Designing a minibinder against a RelE/ParE family toxin

The target was a type II toxin-antitoxin system RelE/ParE family toxin from Thalassolituus, possibly one domain of the full protein. The binding site lay along its helices and a neighbouring strand, mixing hydrophobic side chains with many arginines.

Target sequence: MNGFRVSNAAMNDLRGVAACTERTWGGQQRRDYLRRIDETFHFLANNPSLGSHCDYIAADLRKYPCGSHVIYYELDATGIFVVRVLHREMDVSAEIG

The starting binder, 85 residues long: MNFEKPELGAVPIVSLEAYIAEKKRQLKSRKKKGKISKKEEKETKAYIKELEELFKEVKDAYQKNRVTPELLAKFKRYIDAILAE

Computed backbone of the complex, before any changes:
């Protein structure tokens, strides 16, 4: 089993996800959605090549959708490194670059 | 190799933070509406403070990559209790 690490930027992204989901749908939906994201991190750690390449944004960057968000990550020695968790409608080059 | 790593994860830490914020909002609403006894208010404030101290401790340990098994066990007890609600 491979692991994952989460960047400080991605952790802040997750705080925004939590707040937005709770505001829109309530506390139970926030808990369920965050659990889904966590499960997806674990899934990607064990299946790191499933995400699509994003080399046009940053070298070795990959992306994988989860609900209304996209998980941006890189491969590293321990598994994956989650770089960002951005809403699918965000301008990725402005957020990562 | 099957890697088992009972560590704090970013998502569980964010989940605790969000839960604390939710509890604070609920307390404020109940006070405004007069739907909480003085005893219940005091107990809720003490619980929120306890959770805030846990959050600070686990976030700091996680950011410094210094999570101990004892801290992880403590965190899991609180998360399990929260999930049992």
């Amino acid at each position: 089993m491979n692991g994952f690490r989460v960047s400080n930027a991605a952790m802040n992204d997750l705080r925004g996800v939590a707040a937005c989901t709770e505001r829109t749908w309530g506390g139970q939906q926030r808990r369920d959605y965050l659990r889904r994201i966590d499960e997806t991190f674990h899934f990607l750690a064990n299946n790191p090549s499933l995400g699509s390449h994003c080399d046009y944004i940053a070298a070795d960057l990959r992306k994988y959708p989860c609900g209304s968000h996209v998980i941006y990550y890189e491969l590293d020695a321990t598994g994956i490194f989650v770089v960002r968790v951005l809403h699918r409608e965000m301008d990725v080059s402005a957020e990562i670059g | 190799m099957n890697f088992e790593k009972p560590e704090l994860g970013a998502v569980p830490i964010v989940s605790l933070e969000a839960y604390i914020a939710e509890k604070k909002r609920q307390l404020k609403s109940r006070k405004k509406k007069g739907k909480i006894s003085k005893k219940e208010e005091k107990e809720t404030k003490a619980y929120i403070k306890e959770l805030e101290e846990l959050f600070k401790e686990v976030k700091d340990a996680y950011q410094k990559n210094r999570v101990t098994p004892e801290l992880l066990a403590k965190f899991k007890r609180y998360i399990d209790a929260i999930l049992a609600e």

The binder's first helix made most of the initial contact. Its Ala10, Val11, Ile13 and Val14 lay against a largely hydrophobic patch, while Glu17, Glu22 and Arg25 formed salt bridges. A script chose the swaps, applying each round to the current lead. All structures and binding outcomes here are computer predictions, and none was measured.

1. Leu83Met changed a residue in the binder's third helix that had no lasting contact with the target. The swap strongly reinforced the predicted interaction, and the variant became the lead. Met83 packed against the target's Arg31, probably because its long, flexible side chain could lie along the arginine's hydrocarbon stem.

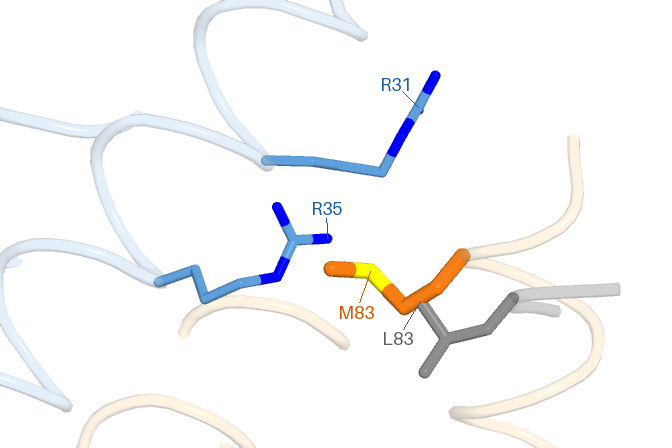
Leu83Met beside the target's Arg31 and Arg35, with the old side chain gray, the new one orange and target residues blue. Throughout, dashed lines are the polar contacts of just the one model drawn; a bond that most other predictions lack is treated as absent in the text.

2. Pro12Lys + Glu17Ile altered the first helix, where Pro12 grazed the target's Asp38 and Glu17 formed a salt bridge with its Arg15. The pair was highly unfavorable for predicted binding and was dropped. The variant could not be placed reliably on the target. Isoleucine cannot form that salt bridge, a plausible cause, though the lysine may also have contributed.

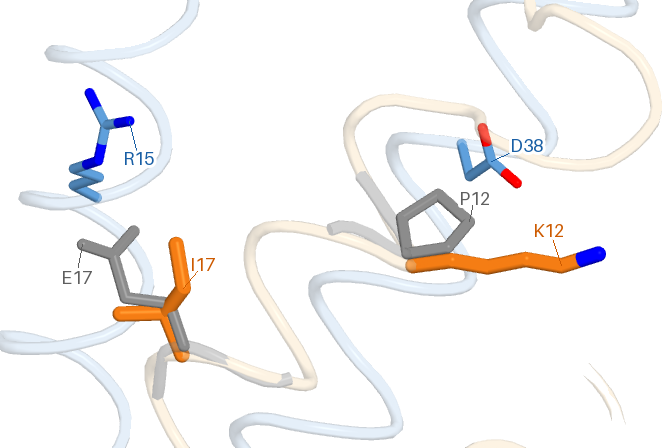
Pro12Lys + Glu17Ile, laid onto the earlier design's pose, with the target's Arg15 and Asp38.

3. Met1Leu replaced the binder's first residue, which only brushed the target's own Met1. Predicted affinity turned out lower, so methionine stayed. Leu1 brushed the target's Asn46 instead, and such faint contacts do not explain the loss.

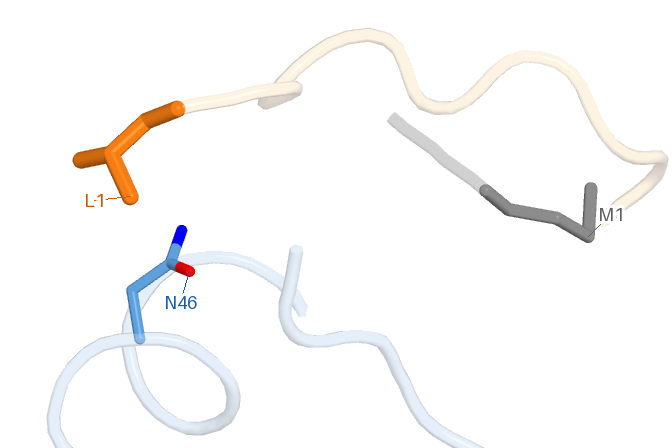
Met1Leu near the target's Asn46, with the old binder laid onto the new pose.

4. Leu8Glu changed a loop residue ahead of the first helix that had no regular partner on the target. It greatly strengthened the modelled interaction and was kept. Glu8 packed on the target's Phe4 and hydrogen-bonded to His42. Nearby, the binder's Glu7 met the target's Arg5, the backbone of Asn2 bonded to His42, and Lys5 bonded to the backbone of the target's Met1. Trading leucine for a polar residue apparently let the whole loop settle against the toxin.

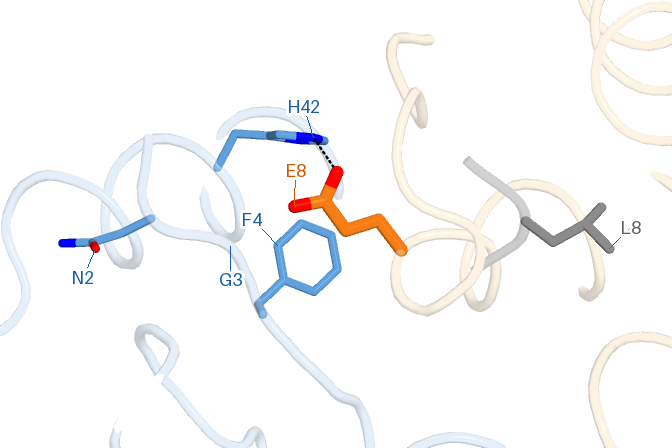
Leu8Glu with the target's Asn2, Gly3, Phe4 and His42, the old binder laid onto the new pose.

5. Ser15Ile + Lys59Gln came next. Ser15 skimmed the target's Leu34, while Lys59, in the second helix, had no steady contact by this stage. Predicted binding increased, and both swaps were carried forward. Ile15 packed on Leu34, and Gln59 lightly touched the target's Arg15. Either the added hydrophobic contact or the removal of a positive charge near arginine could have helped.

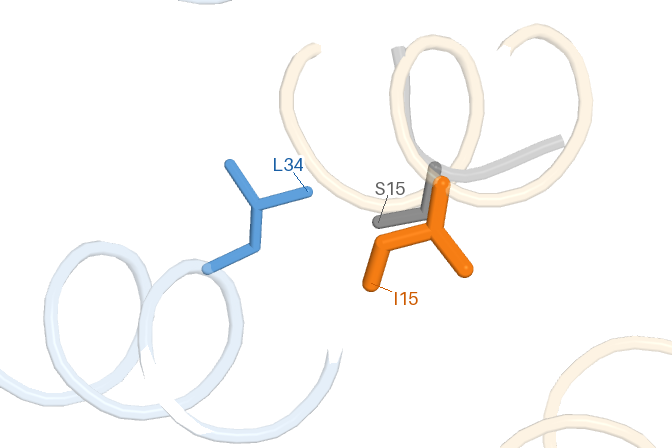
Ser15Ile beside the target's Leu34.

6. Glu4Asp shortened a binder loop residue that made no sustained target contact. For predicted binding it was neutral, and the lead stood. Asp4 also stayed clear of the target and kept the same charge, so there was probably little to change.

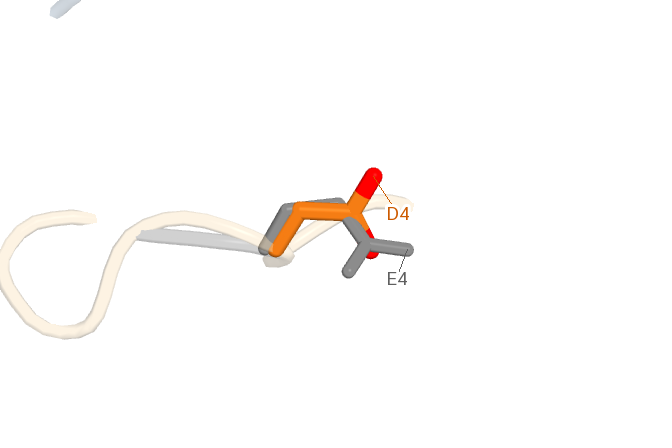
Glu4Asp, with no target residue close enough to draw.

7. Met1Arg revisited the binder's first residue, which now packed on the target's Asp38. The swap undermined the predicted interaction and was discarded. Arg1 hardly reached Asp38 and formed no salt bridge despite the opposite charges. Since leucine had also fared worse, methionine's unbranched, uncharged chain may suit this spot.

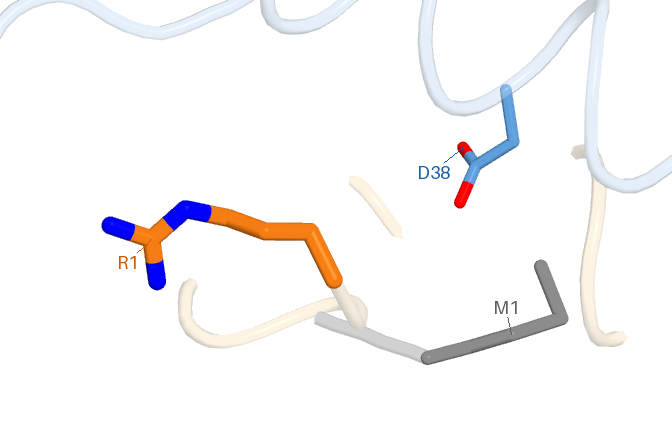
Met1Arg near the target's Asp38.

8. Gly9Ile + Leu54Phe changed residues in the first and second helices, neither in steady contact with the target. The effect on predicted binding was favorable, and both joined the lead. The new residues made no steady contact either, and the backbone bond from the binder's Asn2 to the target's His42 disappeared. The contacts leave this gain unexplained, though a firmer binder fold is one possibility.

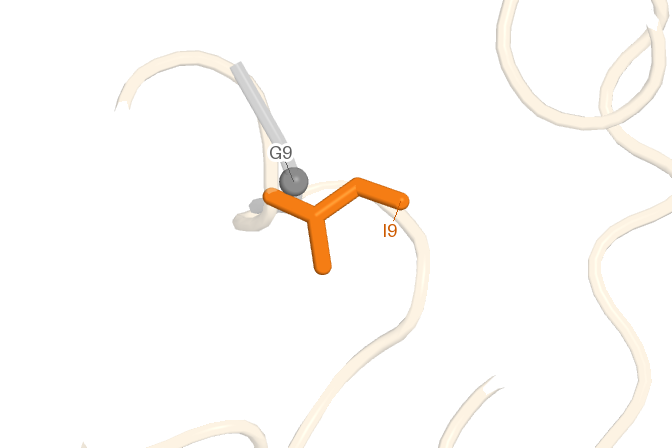
Gly9Ile, with no target residue near enough to show.

9. Glu22Tyr replaced a first-helix residue that formed salt bridges with the target's Arg30 and Arg31, while sitting near the target's own Glu22. Computed affinity came out lower, and the glutamate was retained. Tyr22 only grazed the target's Glu22 and Arg30. The bulky ring probably could not supply the close polar contact these arginines favor.

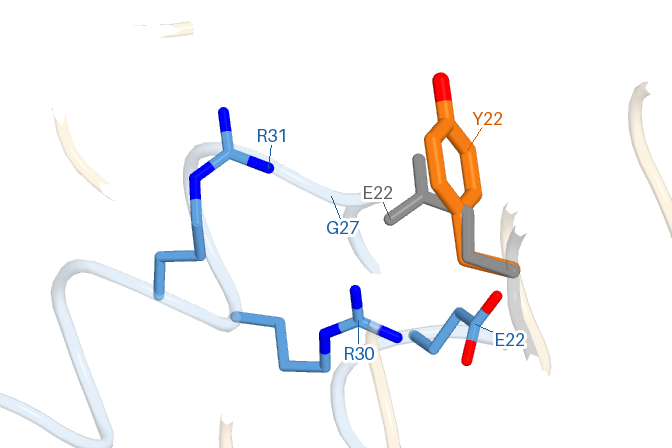
Glu22Tyr among the target's Glu22, Gly27, Arg30 and Arg31.

10. Tyr19Arg changed a first-helix residue in light contact with the target's Arg30 and Arg31. It left the predicted interaction much as it was and was not adopted. Arg19 brought a like charge close to Arg31 at no evident cost, suggesting a tolerant position at the edge of the interface.

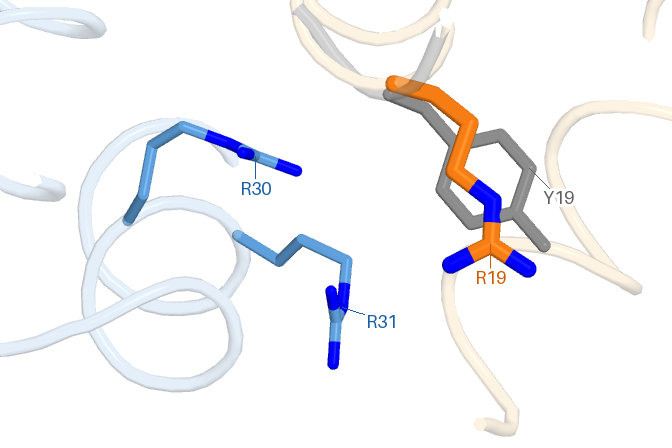
Tyr19Arg beside the target's Arg30 and Arg31.

11. Gln59Tyr enlarged a binder residue that brushed the target's Met11 and Arg15. Predicted binding showed no real change, so glutamine remained. Tyr59 packed on Met11 and hydrogen-bonded to Arg15, and the binder's Glu8 gained a bond to the backbone of the target's Phe4. These additions may have been too peripheral to matter.

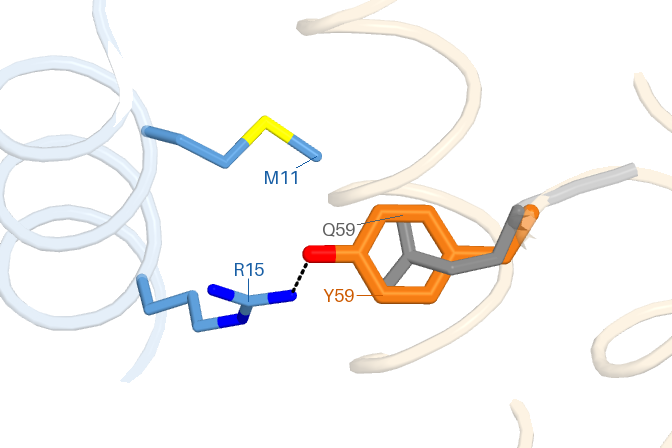
Gln59Tyr with the target's Met11 and Arg15.

12. Glu17Tyr + Ile82Trp replaced the binder's salt-bridge partner for the target's Arg15, along with a third-helix residue that skimmed Arg31. For predicted binding the pair was very detrimental, and it was rejected. Tyr17 lost steady contact and Trp82 still only skimmed Arg31, although Glu8 bonded to the target's Phe4 backbone. As in round 2, the missing salt bridge was the likely culprit, but Glu17 was never swapped alone.

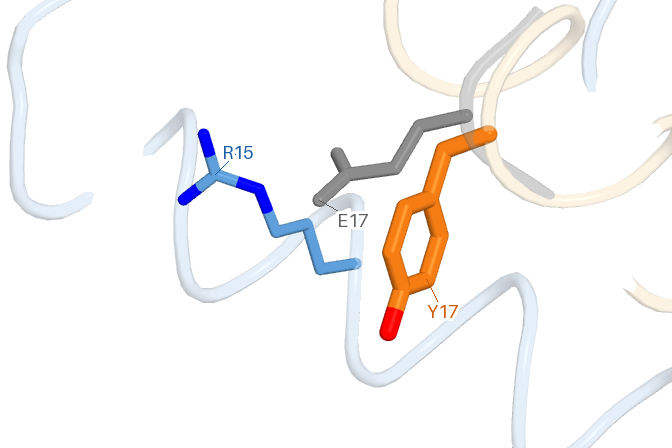
Glu17Tyr near the target's Arg15.

13. Glu8Gly + Glu22Gln removed the binder glutamates that packed on the target's Phe4 and paired with its Arg30 and Arg31. The modelled interaction was essentially undisturbed, and the lead did not change. Gly8 grazed Phe4, Asp38 and His42, while Gln22 hydrogen-bonded to Arg30 and packed on the target's Glu22. The binder's Val14 lost contact with the target's Met11. Glutamine may have offset the lost salt bridges by staying polar and easing repulsion. Round 4's gain may also have owed as much to losing leucine as to adding glutamate.

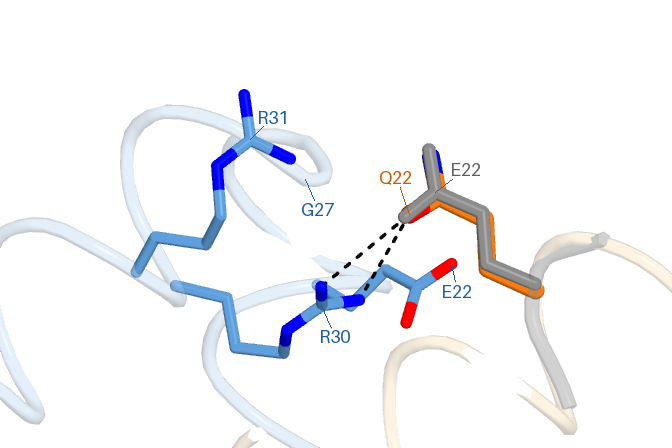
Glu22Gln among the target's Glu22, Gly27, Arg30 and Arg31.

14. Glu7Asp shortened the binder loop residue lying against the target's Arg5. The predicted effect was neutral, and the swap was left behind. Asp7 still packed on Arg5, so side-chain length seemed unimportant here. The binder's Val14 again slipped from the target's Met11.

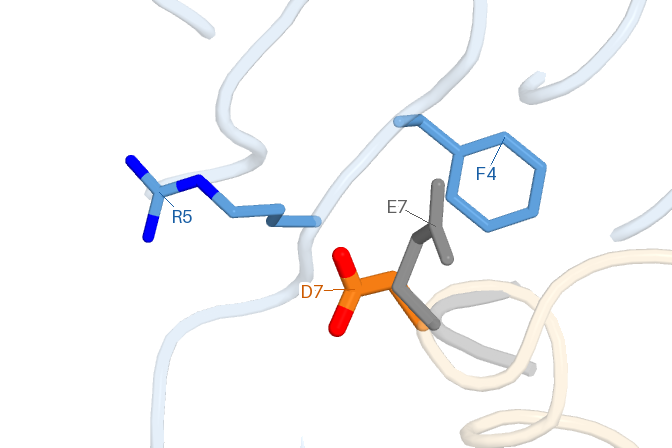
Glu7Asp beside the target's Phe4 and Arg5.

15. Val11Phe + Glu85Tyr changed a valine nestled against the target's Leu34, Asp38 and Phe41, and the binder's last residue, which brushed Arg31. Predicted affinity turned out far lower, and neither was kept. Phe11 additionally reached the target's Leu14 and Ile37, and Tyr85 packed on its Gln28. New backbone hydrogen bonds appeared, but the binder's Glu8 and Ile13 came away from the target's Phe4 and Met11. The large ring may have wedged the helix out of position, though Tyr85 cannot be cleared.

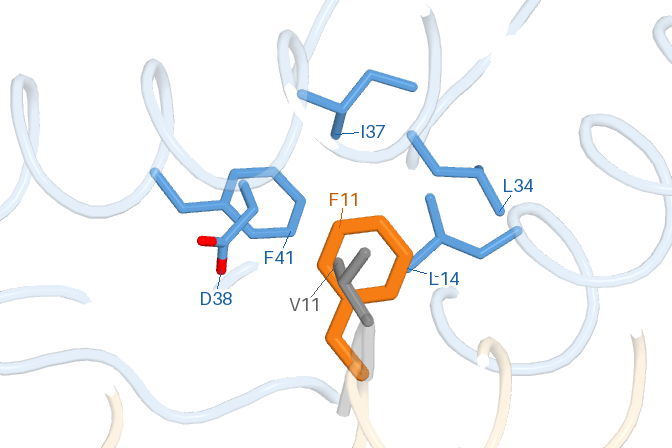
Val11Phe among the target's Leu14, Leu34, Ile37, Asp38 and Phe41.

16. Glu7Tyr put an aromatic ring in place of the glutamate resting on the target's Arg5. It left predicted binding about where it was, so the lead held. Tyr7 packed on Arg5 too, and the binder's Glu8 bonded to the target's Phe4 backbone. This contact apparently needed no negative charge.

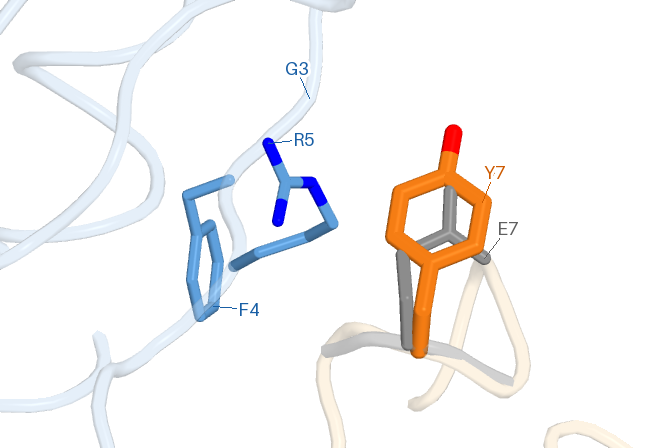
Glu7Tyr with the target's Gly3, Phe4 and Arg5.

17. Pro12Tyr + Met83Trp replaced a proline that grazed the target's Asp38 and the methionine now packed on its Arg31 and Arg35. Predicted binding decreased, and the pair was set aside. Trp83 kept both arginine contacts, and the binder's Ile15 reached Arg31. Tyr12 packed on Asp38, while the binder's Met1 lost its place there. Crowding around Asp38 is one possible reason, but either swap could have been responsible.

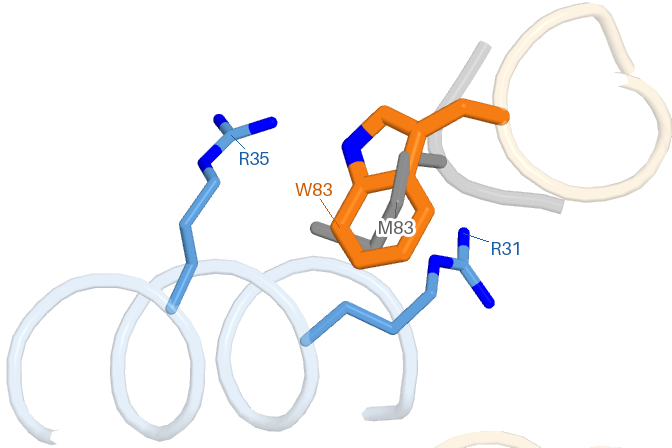
Met83Trp against the target's Arg31 and Arg35.

18. Asn2Ala + Tyr19Glu changed binder residues that lightly touched the target's His42 and its Arg30 and Arg31, respectively. For predicted binding the pair was neutral, and it was not carried forward. Ala2 made a backbone hydrogen bond to His42, and Glu19 formed salt bridges with both arginines. With arginine also tolerated at position 19, charge there seemed to count for little, perhaps because of exposure to water.

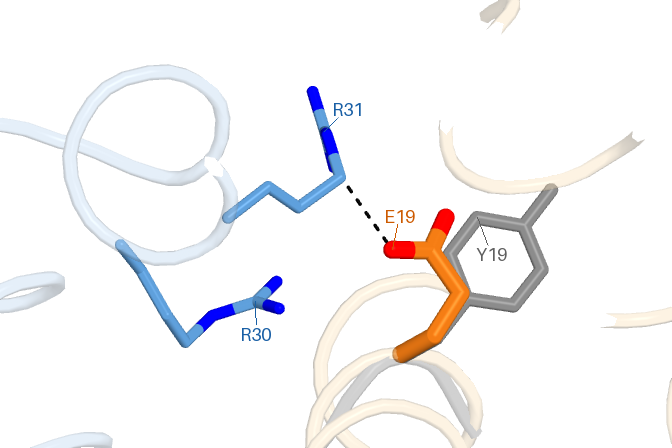
Tyr19Glu beside the target's Arg30 and Arg31.

The best design overall was the lead from round 8, carrying Leu8Glu + Gly9Ile + Ser15Ile + Leu54Phe + Lys59Gln + Leu83Met. It was predicted to bind far better than the start, with a confidently modelled interface.

Final sequence: MNFEKPEEIAVPIVILEAYIAEKKRQLKSRKKKGKISKKEEKETKAYIKELEEFFKEVQDAYQKNRVTPELLAKFKRYIDAIMAE

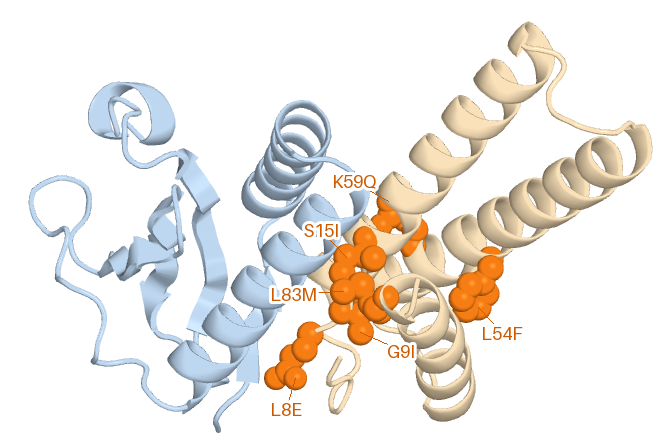
The final complex, with the target pale blue, the binder pale orange and side chains that differ from the start as orange spheres.

Against this target, the predictions favored a first helix with compact hydrophobic side chains at binder positions 10, 11 and 13 to 15, covering the target's Val6, Met11, Leu14, Leu34 and Phe41. Beside that core, they favored glutamate at 17 for the target's Arg15, and glutamate or possibly glutamine at 22 for its Arg30. Methionine suited both ends of the binder, at 1 by the target's Asp38 and at 83 along its Arg31 and Arg35. At position 8, near the target's Phe4, glutamate beat leucine, and glycine appeared tolerable. Positions 4, 7, 19 and 59 accepted the later alternatives without gain.

The predictions argued against tyrosine at 22 and leucine or arginine at 1. Less certainly, since those swaps came in pairs, they argued against losing Glu17, replacing Pro12, or putting large rings at 11 and 83. Extra contacts alone did not reliably improve predicted binding.